Client: Which surface does this minibinder cover on its target, the archaeal large ribosomal subunit protein eL30?

Consultant: A patch formed mostly of loops and helices, mixing hydrophobic and charged side chains. All structures and outcomes here are computed, and none has been measured.

Client: The target is: MDLNREIRQAVTTGKVILGPEKSLKSLKLGHAKSVILALNCSEAVRADIEHYAKLAGIPIHFYQGDSAELGLACGKPFLVSVMTVLDPGSSNILNIGGT

The starting binder, our first working design, is: MLIARDREGRFFIRHEYDRDNNAFFVEVYEDEDDMIEGDPEKAIYFIVPFRDGIWRLVDSDVTLIAEGKTAREVYRALRRYLRQQ

Does replacing binder asparagine 21 with aspartate do anything to binding?

Consultant: Yes, it weakens predicted binding. Neither this design nor the start docks reliably, so contacts cannot say why.

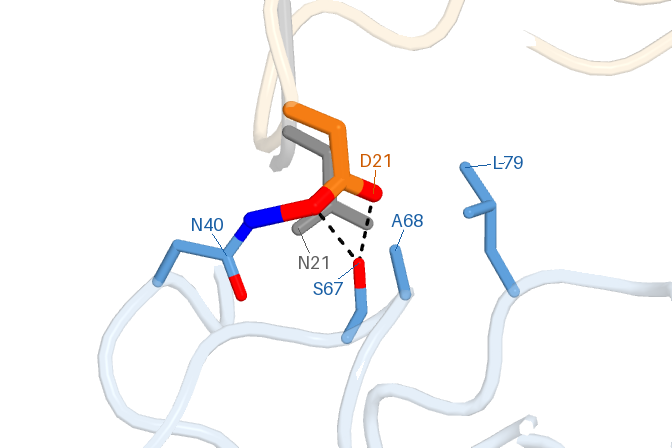
Asparagine 21 to aspartate, old side chain gray and new orange, with target Asn40, Ser67, Ala68 and Leu79 blue. Dashes in these pictures mark polar contacts in a single prediction; the text counts only contacts that most of the models share.

Client: Would proline 40 to isoleucine with serine 60 to asparagine make it worse or better?

Consultant: Worse, by prediction. Both replacements lie in loops, and the binder's placement remains uncertain.

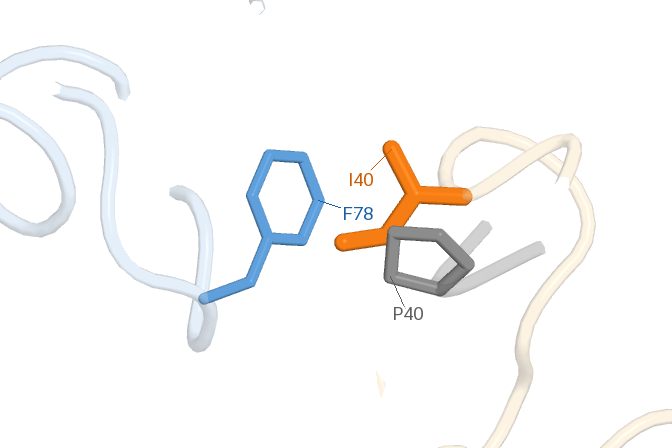
Proline 40 to isoleucine, with target Phe78.

Client: Do proline 40 to phenylalanine and valine 62 to glutamine make a weaker binder?

Consultant: Yes, a weaker one is predicted. These loop replacements also leave no trustworthy contacts to interpret.

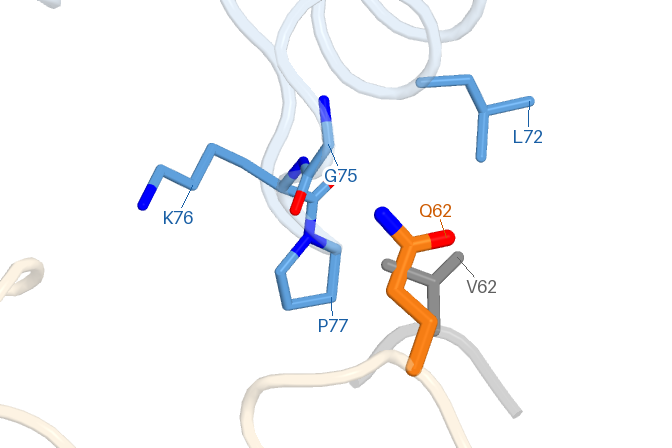
Valine 62 to glutamine, with target Leu72, Gly75, Lys76 and Pro77.

Client: Does phenylalanine 50 to tyrosine do anything at all?

Consultant: Not really, it's computed as neutral. The fourth-strand ring gains a hydroxyl but finds no consistent target contact. We keep the start.

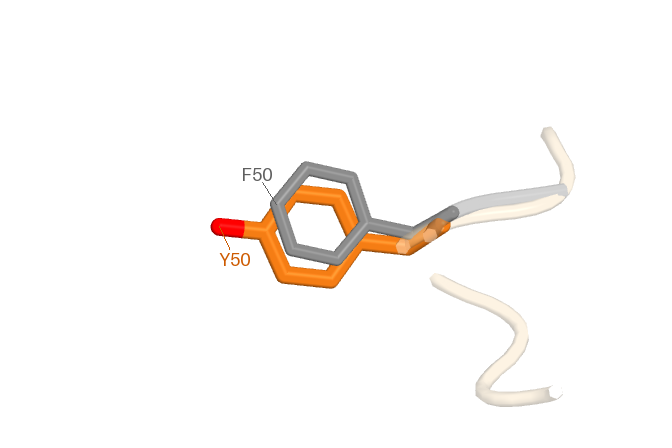
Phenylalanine 50 to tyrosine, with no target residue near enough to draw.

Client: Would aspartate 34 to alanine with valine 62 to alanine help or hurt?

Consultant: Hurt, the predictions say. Side chains shrink in the first helix and a loop, but no dependable docking explains the result.

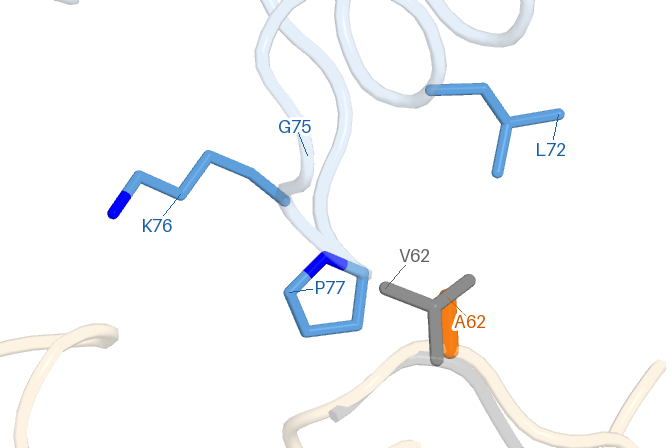
Valine 62 to alanine, with target Leu72, Gly75, Lys76 and Pro77.

Client: Might proline 49 to tyrosine with serine 60 to glutamine weaken binding?

Consultant: Yes, modelled binding is weaker. With these fourth-strand and loop replacements, the interface stays unresolved.

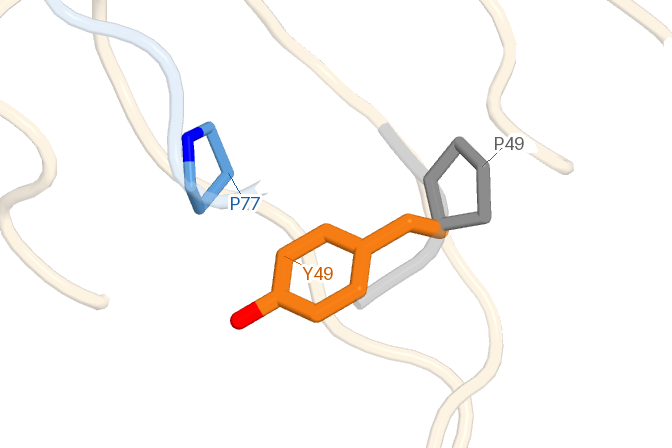
Proline 49 to tyrosine, with target Pro77.

Client: Do phenylalanine 46 to tryptophan and arginine 51 to histidine change anything?

Consultant: Yes, they weaken expected binding. They sit in the fourth strand and the following loop, again without reliable contacts.

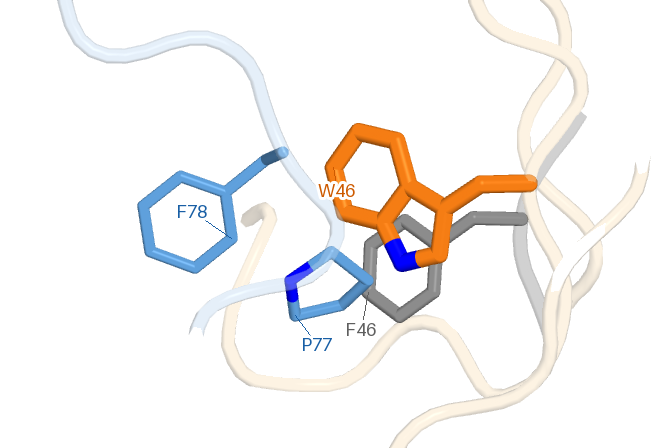
Phenylalanine 46 to tryptophan, with target Pro77 and Phe78.

Client: Hypothetically, is aspartate 20 to proline worse or better?

Consultant: Better, as predicted binding goes. The binder now has a defined placement, with its loop residue Pro20 against target Asn40. Proline restricts the backbone and may steady this loop. This becomes the working design.

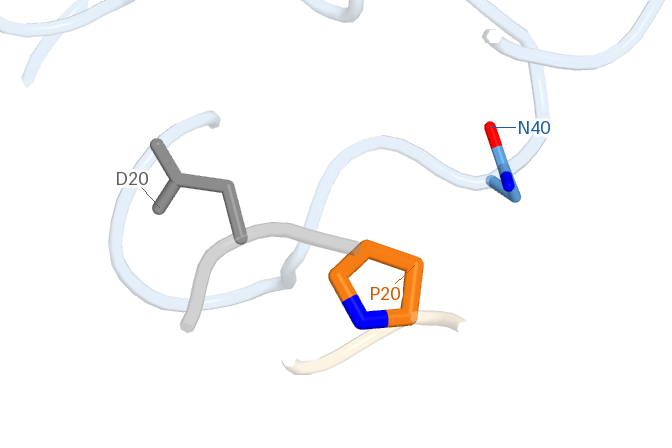
Aspartate 20 to proline, with target Asn40.

Client: Is it weaker with asparagine 21 to histidine and phenylalanine 46 to arginine?

Consultant: Yes, far weaker in prediction. In the working design, binder Asn21 grazes target Ser67 and Leu79, while binder Phe46 rests on target Pro77 and Phe78. The variant loses reliable docking. A charge probably suits that hydrophobic spot poorly, though either replacement could be responsible.

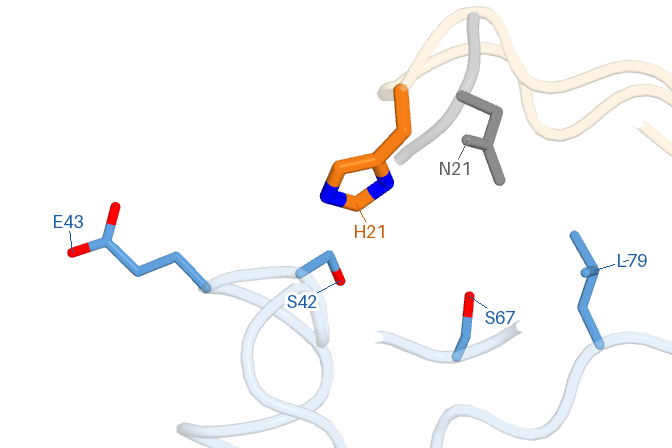
Asparagine 21 to histidine, with target Ser42, Glu43, Ser67 and Leu79.

Client: Does phenylalanine 50 to tyrosine with valine 58 to asparagine affect binding?

Consultant: Yes, it greatly strengthens predicted binding. Binder Phe50 has no stable partner, whereas Tyr50 lies against target Ala68 and Leu72. On the fifth strand, Asn58 only brushes target Pro77, where valine packs. Binder Arg51 gains a salt bridge to target Asp66, and binder Pro49 leaves target Leu79.

The tyrosine's packing is a plausible cause, but it is neutral alone in the starting binder, so credit stays with the pair. Both carry forward.

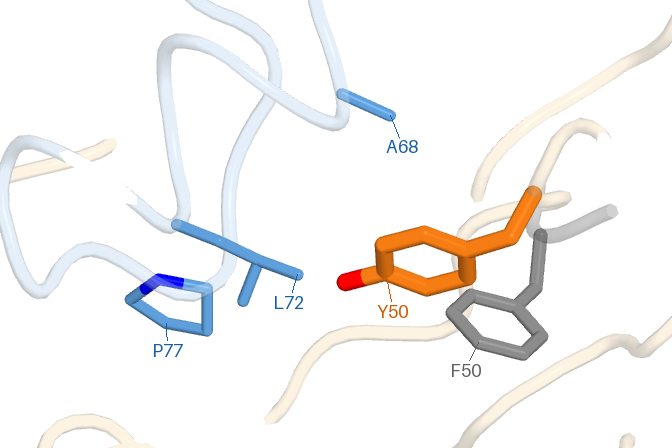
Phenylalanine 50 to tyrosine, with target Ala68, Leu72 and Pro77.

Client: Would phenylalanine 25 to leucine with asparagine 58 to arginine bind worse or better?

Consultant: Better, as modelled. Binder Leu25, on the third strand, keeps phenylalanine's contact with target Leu79. Binder Arg58 restores packing against target Pro77, perhaps through its long aliphatic stem. Their contributions can't be separated, and both join the working design.

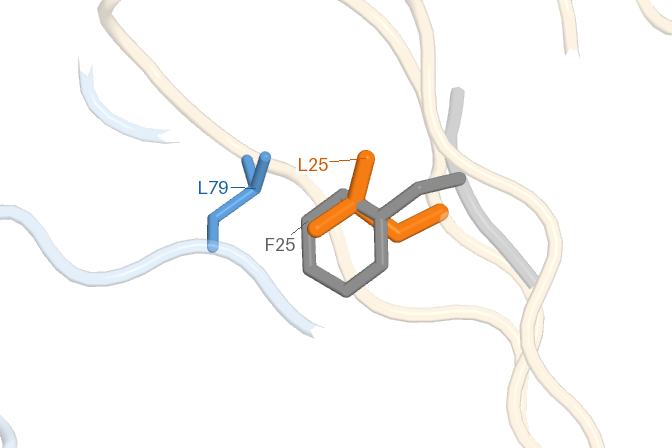
Phenylalanine 25 to leucine, with target Leu79.

Client: I wonder whether arginine 19 to proline makes it weaker.

Consultant: Not weaker, just equivalent in prediction. Neither residue engages the target consistently from this loop, and arginine stays.

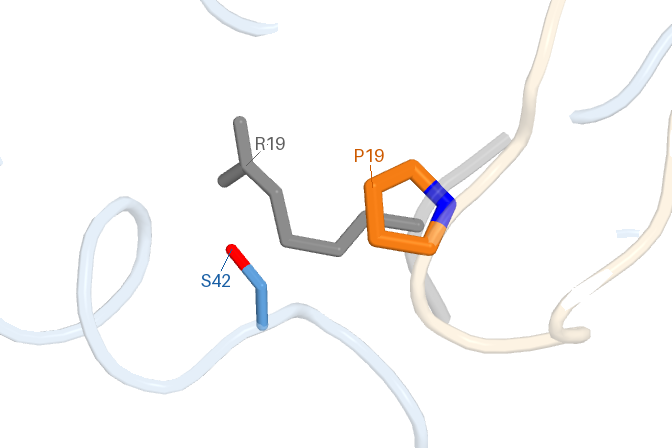
Arginine 19 to proline, with target Ser42.

Client: Do isoleucine 65 to leucine and threonine 70 to serine do anything?

Consultant: Not really, expected binding is similar. These sixth-strand and loop positions lack lasting target contacts before and after. Elsewhere, binder Arg58 reaches target Leu72, while binder Asp39 loses its salt bridge to target Lys22. Neither replacement is kept.

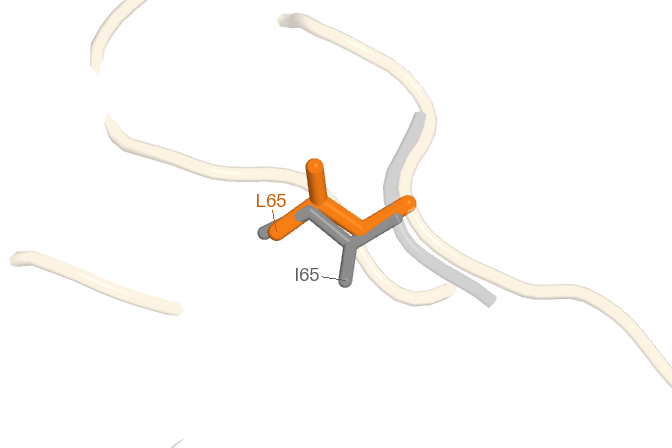
Isoleucine 65 to leucine, with no target residue near enough to draw.

Client: Worse or better with proline 40 to methionine and tyrosine 50 to isoleucine?

Consultant: Far worse, by prediction. Binder Met40 meets target Phe78 as proline does, but Ile50 loses target Leu72 and only skims Ala68. Binder Asp39 and Arg58 also lose target Lys22 and Pro77, respectively. Isoleucine may lack the ring's reach, though methionine could contribute.

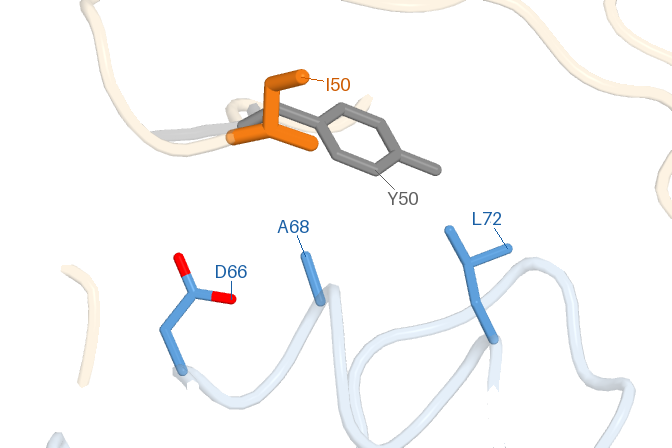
Tyrosine 50 to isoleucine, with target Asp66, Ala68 and Leu72.

Client: Do aspartate 18 to glutamate and arginine 51 to tyrosine give a weaker binder?

Consultant: Yes, a much weaker one is computed. Binder Arg51 forms salt bridges with target Asp66 and Glu69, while uncharged tyrosine merely grazes Asp66. On the second strand, Glu18 retains little of aspartate's packing against target Leu79. Both losses may matter.

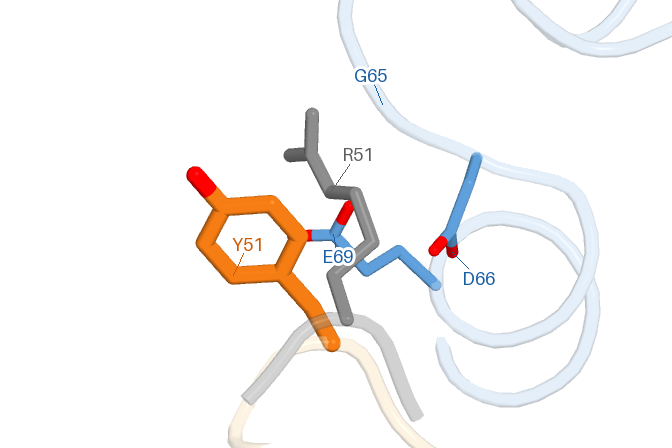
Arginine 51 to tyrosine, with target Gly65, Asp66 and Glu69.

Client: Does glutamate 41 to lysine with arginine 51 to tyrosine have any effect?

Consultant: Yes, it sharply weakens predicted binding. Binder Tyr51 again forfeits both bridges. Binder loop residue Glu41 pairs with target Lys76; lysine loses that pairing and approaches target Lys22, probably repelling it, though contact with target Phe78 survives. Binder Pro20, Asp39 and Arg58 lose contacts too.

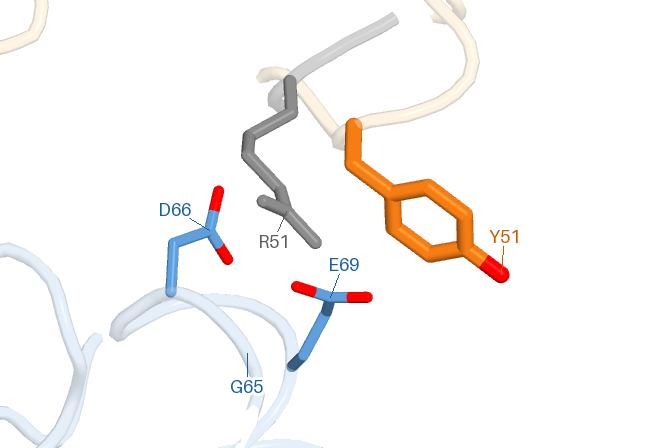
Arginine 51 to tyrosine, with target Gly65, Asp66 and Glu69.

Client: Would glutamate 41 to tryptophan with tyrosine 50 to aspartate be worse or better?

Consultant: Far worse, as modelled, with no reliable docking left. The replacements remove the partner of target Lys76 and the ring covering target Ala68 and Leu72. Either could explain it.

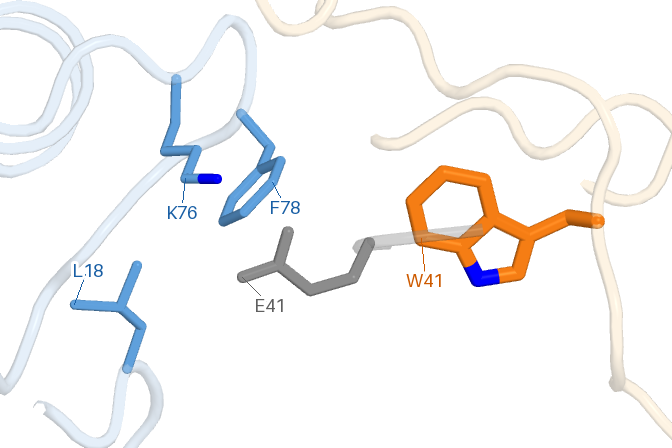
Glutamate 41 to tryptophan, with target Leu18, Lys76 and Phe78.

Client: Might leucine 25 to aspartate with arginine 51 to proline make it weaker?

Consultant: Yes, weaker binding is expected. Binder Asp25 still meets target Leu79, though a charge probably fits poorly there. Binder Pro51 touches target Asp66 and Glu69 without arginine's salt bridges, and binder Pro20 leaves target Asn40.

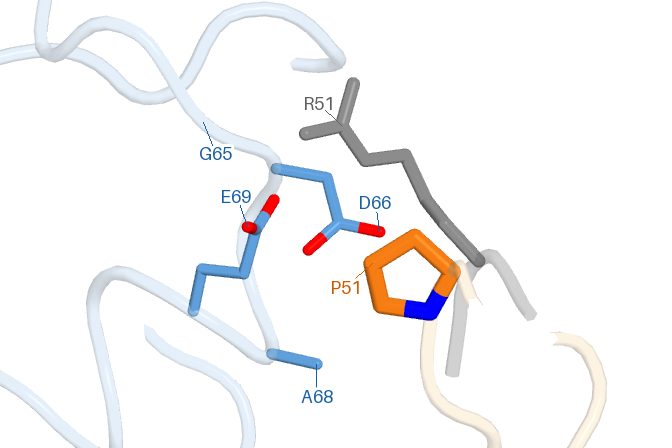
Arginine 51 to proline, with target Gly65, Asp66, Ala68 and Glu69.

Client: Which design is best overall?

Consultant: The working design, predicted to bind far better than the start. It carries aspartate 20 to proline, phenylalanine 25 to leucine, phenylalanine 50 to tyrosine and valine 58 to arginine: MLIARDREGRFFIRHEYDRPNNAFLVEVYEDEDDMIEGDPEKAIYFIVPYRDGIWRLRDSDVTLIAEGKTAREVYRALRRYLRQQ

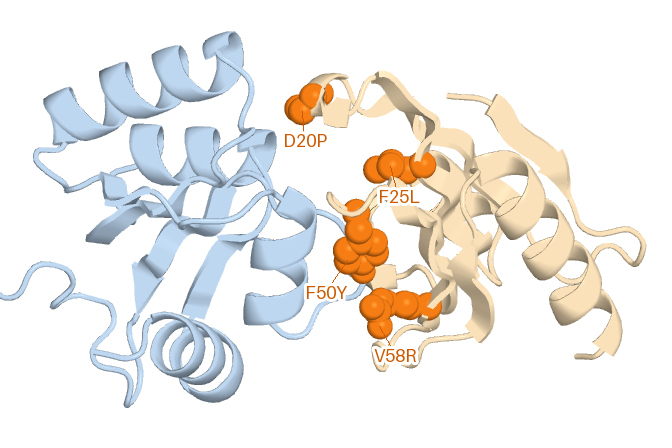
The final complex, target pale blue and binder pale orange, with side chains that differ from the start as orange spheres.

Client: What does this target want from a binder?

Consultant: The predictions favor largely hydrophobic cover for the target's Pro77, Phe78 and Leu79 loop. Binder Leu25, Pro40, Phe46, Val48 and Val62 supply it, with further packing from Asp18 and Arg58. They also favor proline at binder position 20, against target Asn40, and tyrosine at 50, across target Ala68 and Leu72.

Around that, they favor complementary charges: binder Arg51 for target Asp66 and Glu69, binder Asp39 for target Lys22, and binder Glu41 for target Lys76.

They suggest avoiding charges at binder positions 25 and 46, smaller side chains at 50, and loss of the acid at 41 or the arginine at 51. Those warnings come from paired replacements, so each remains an inference.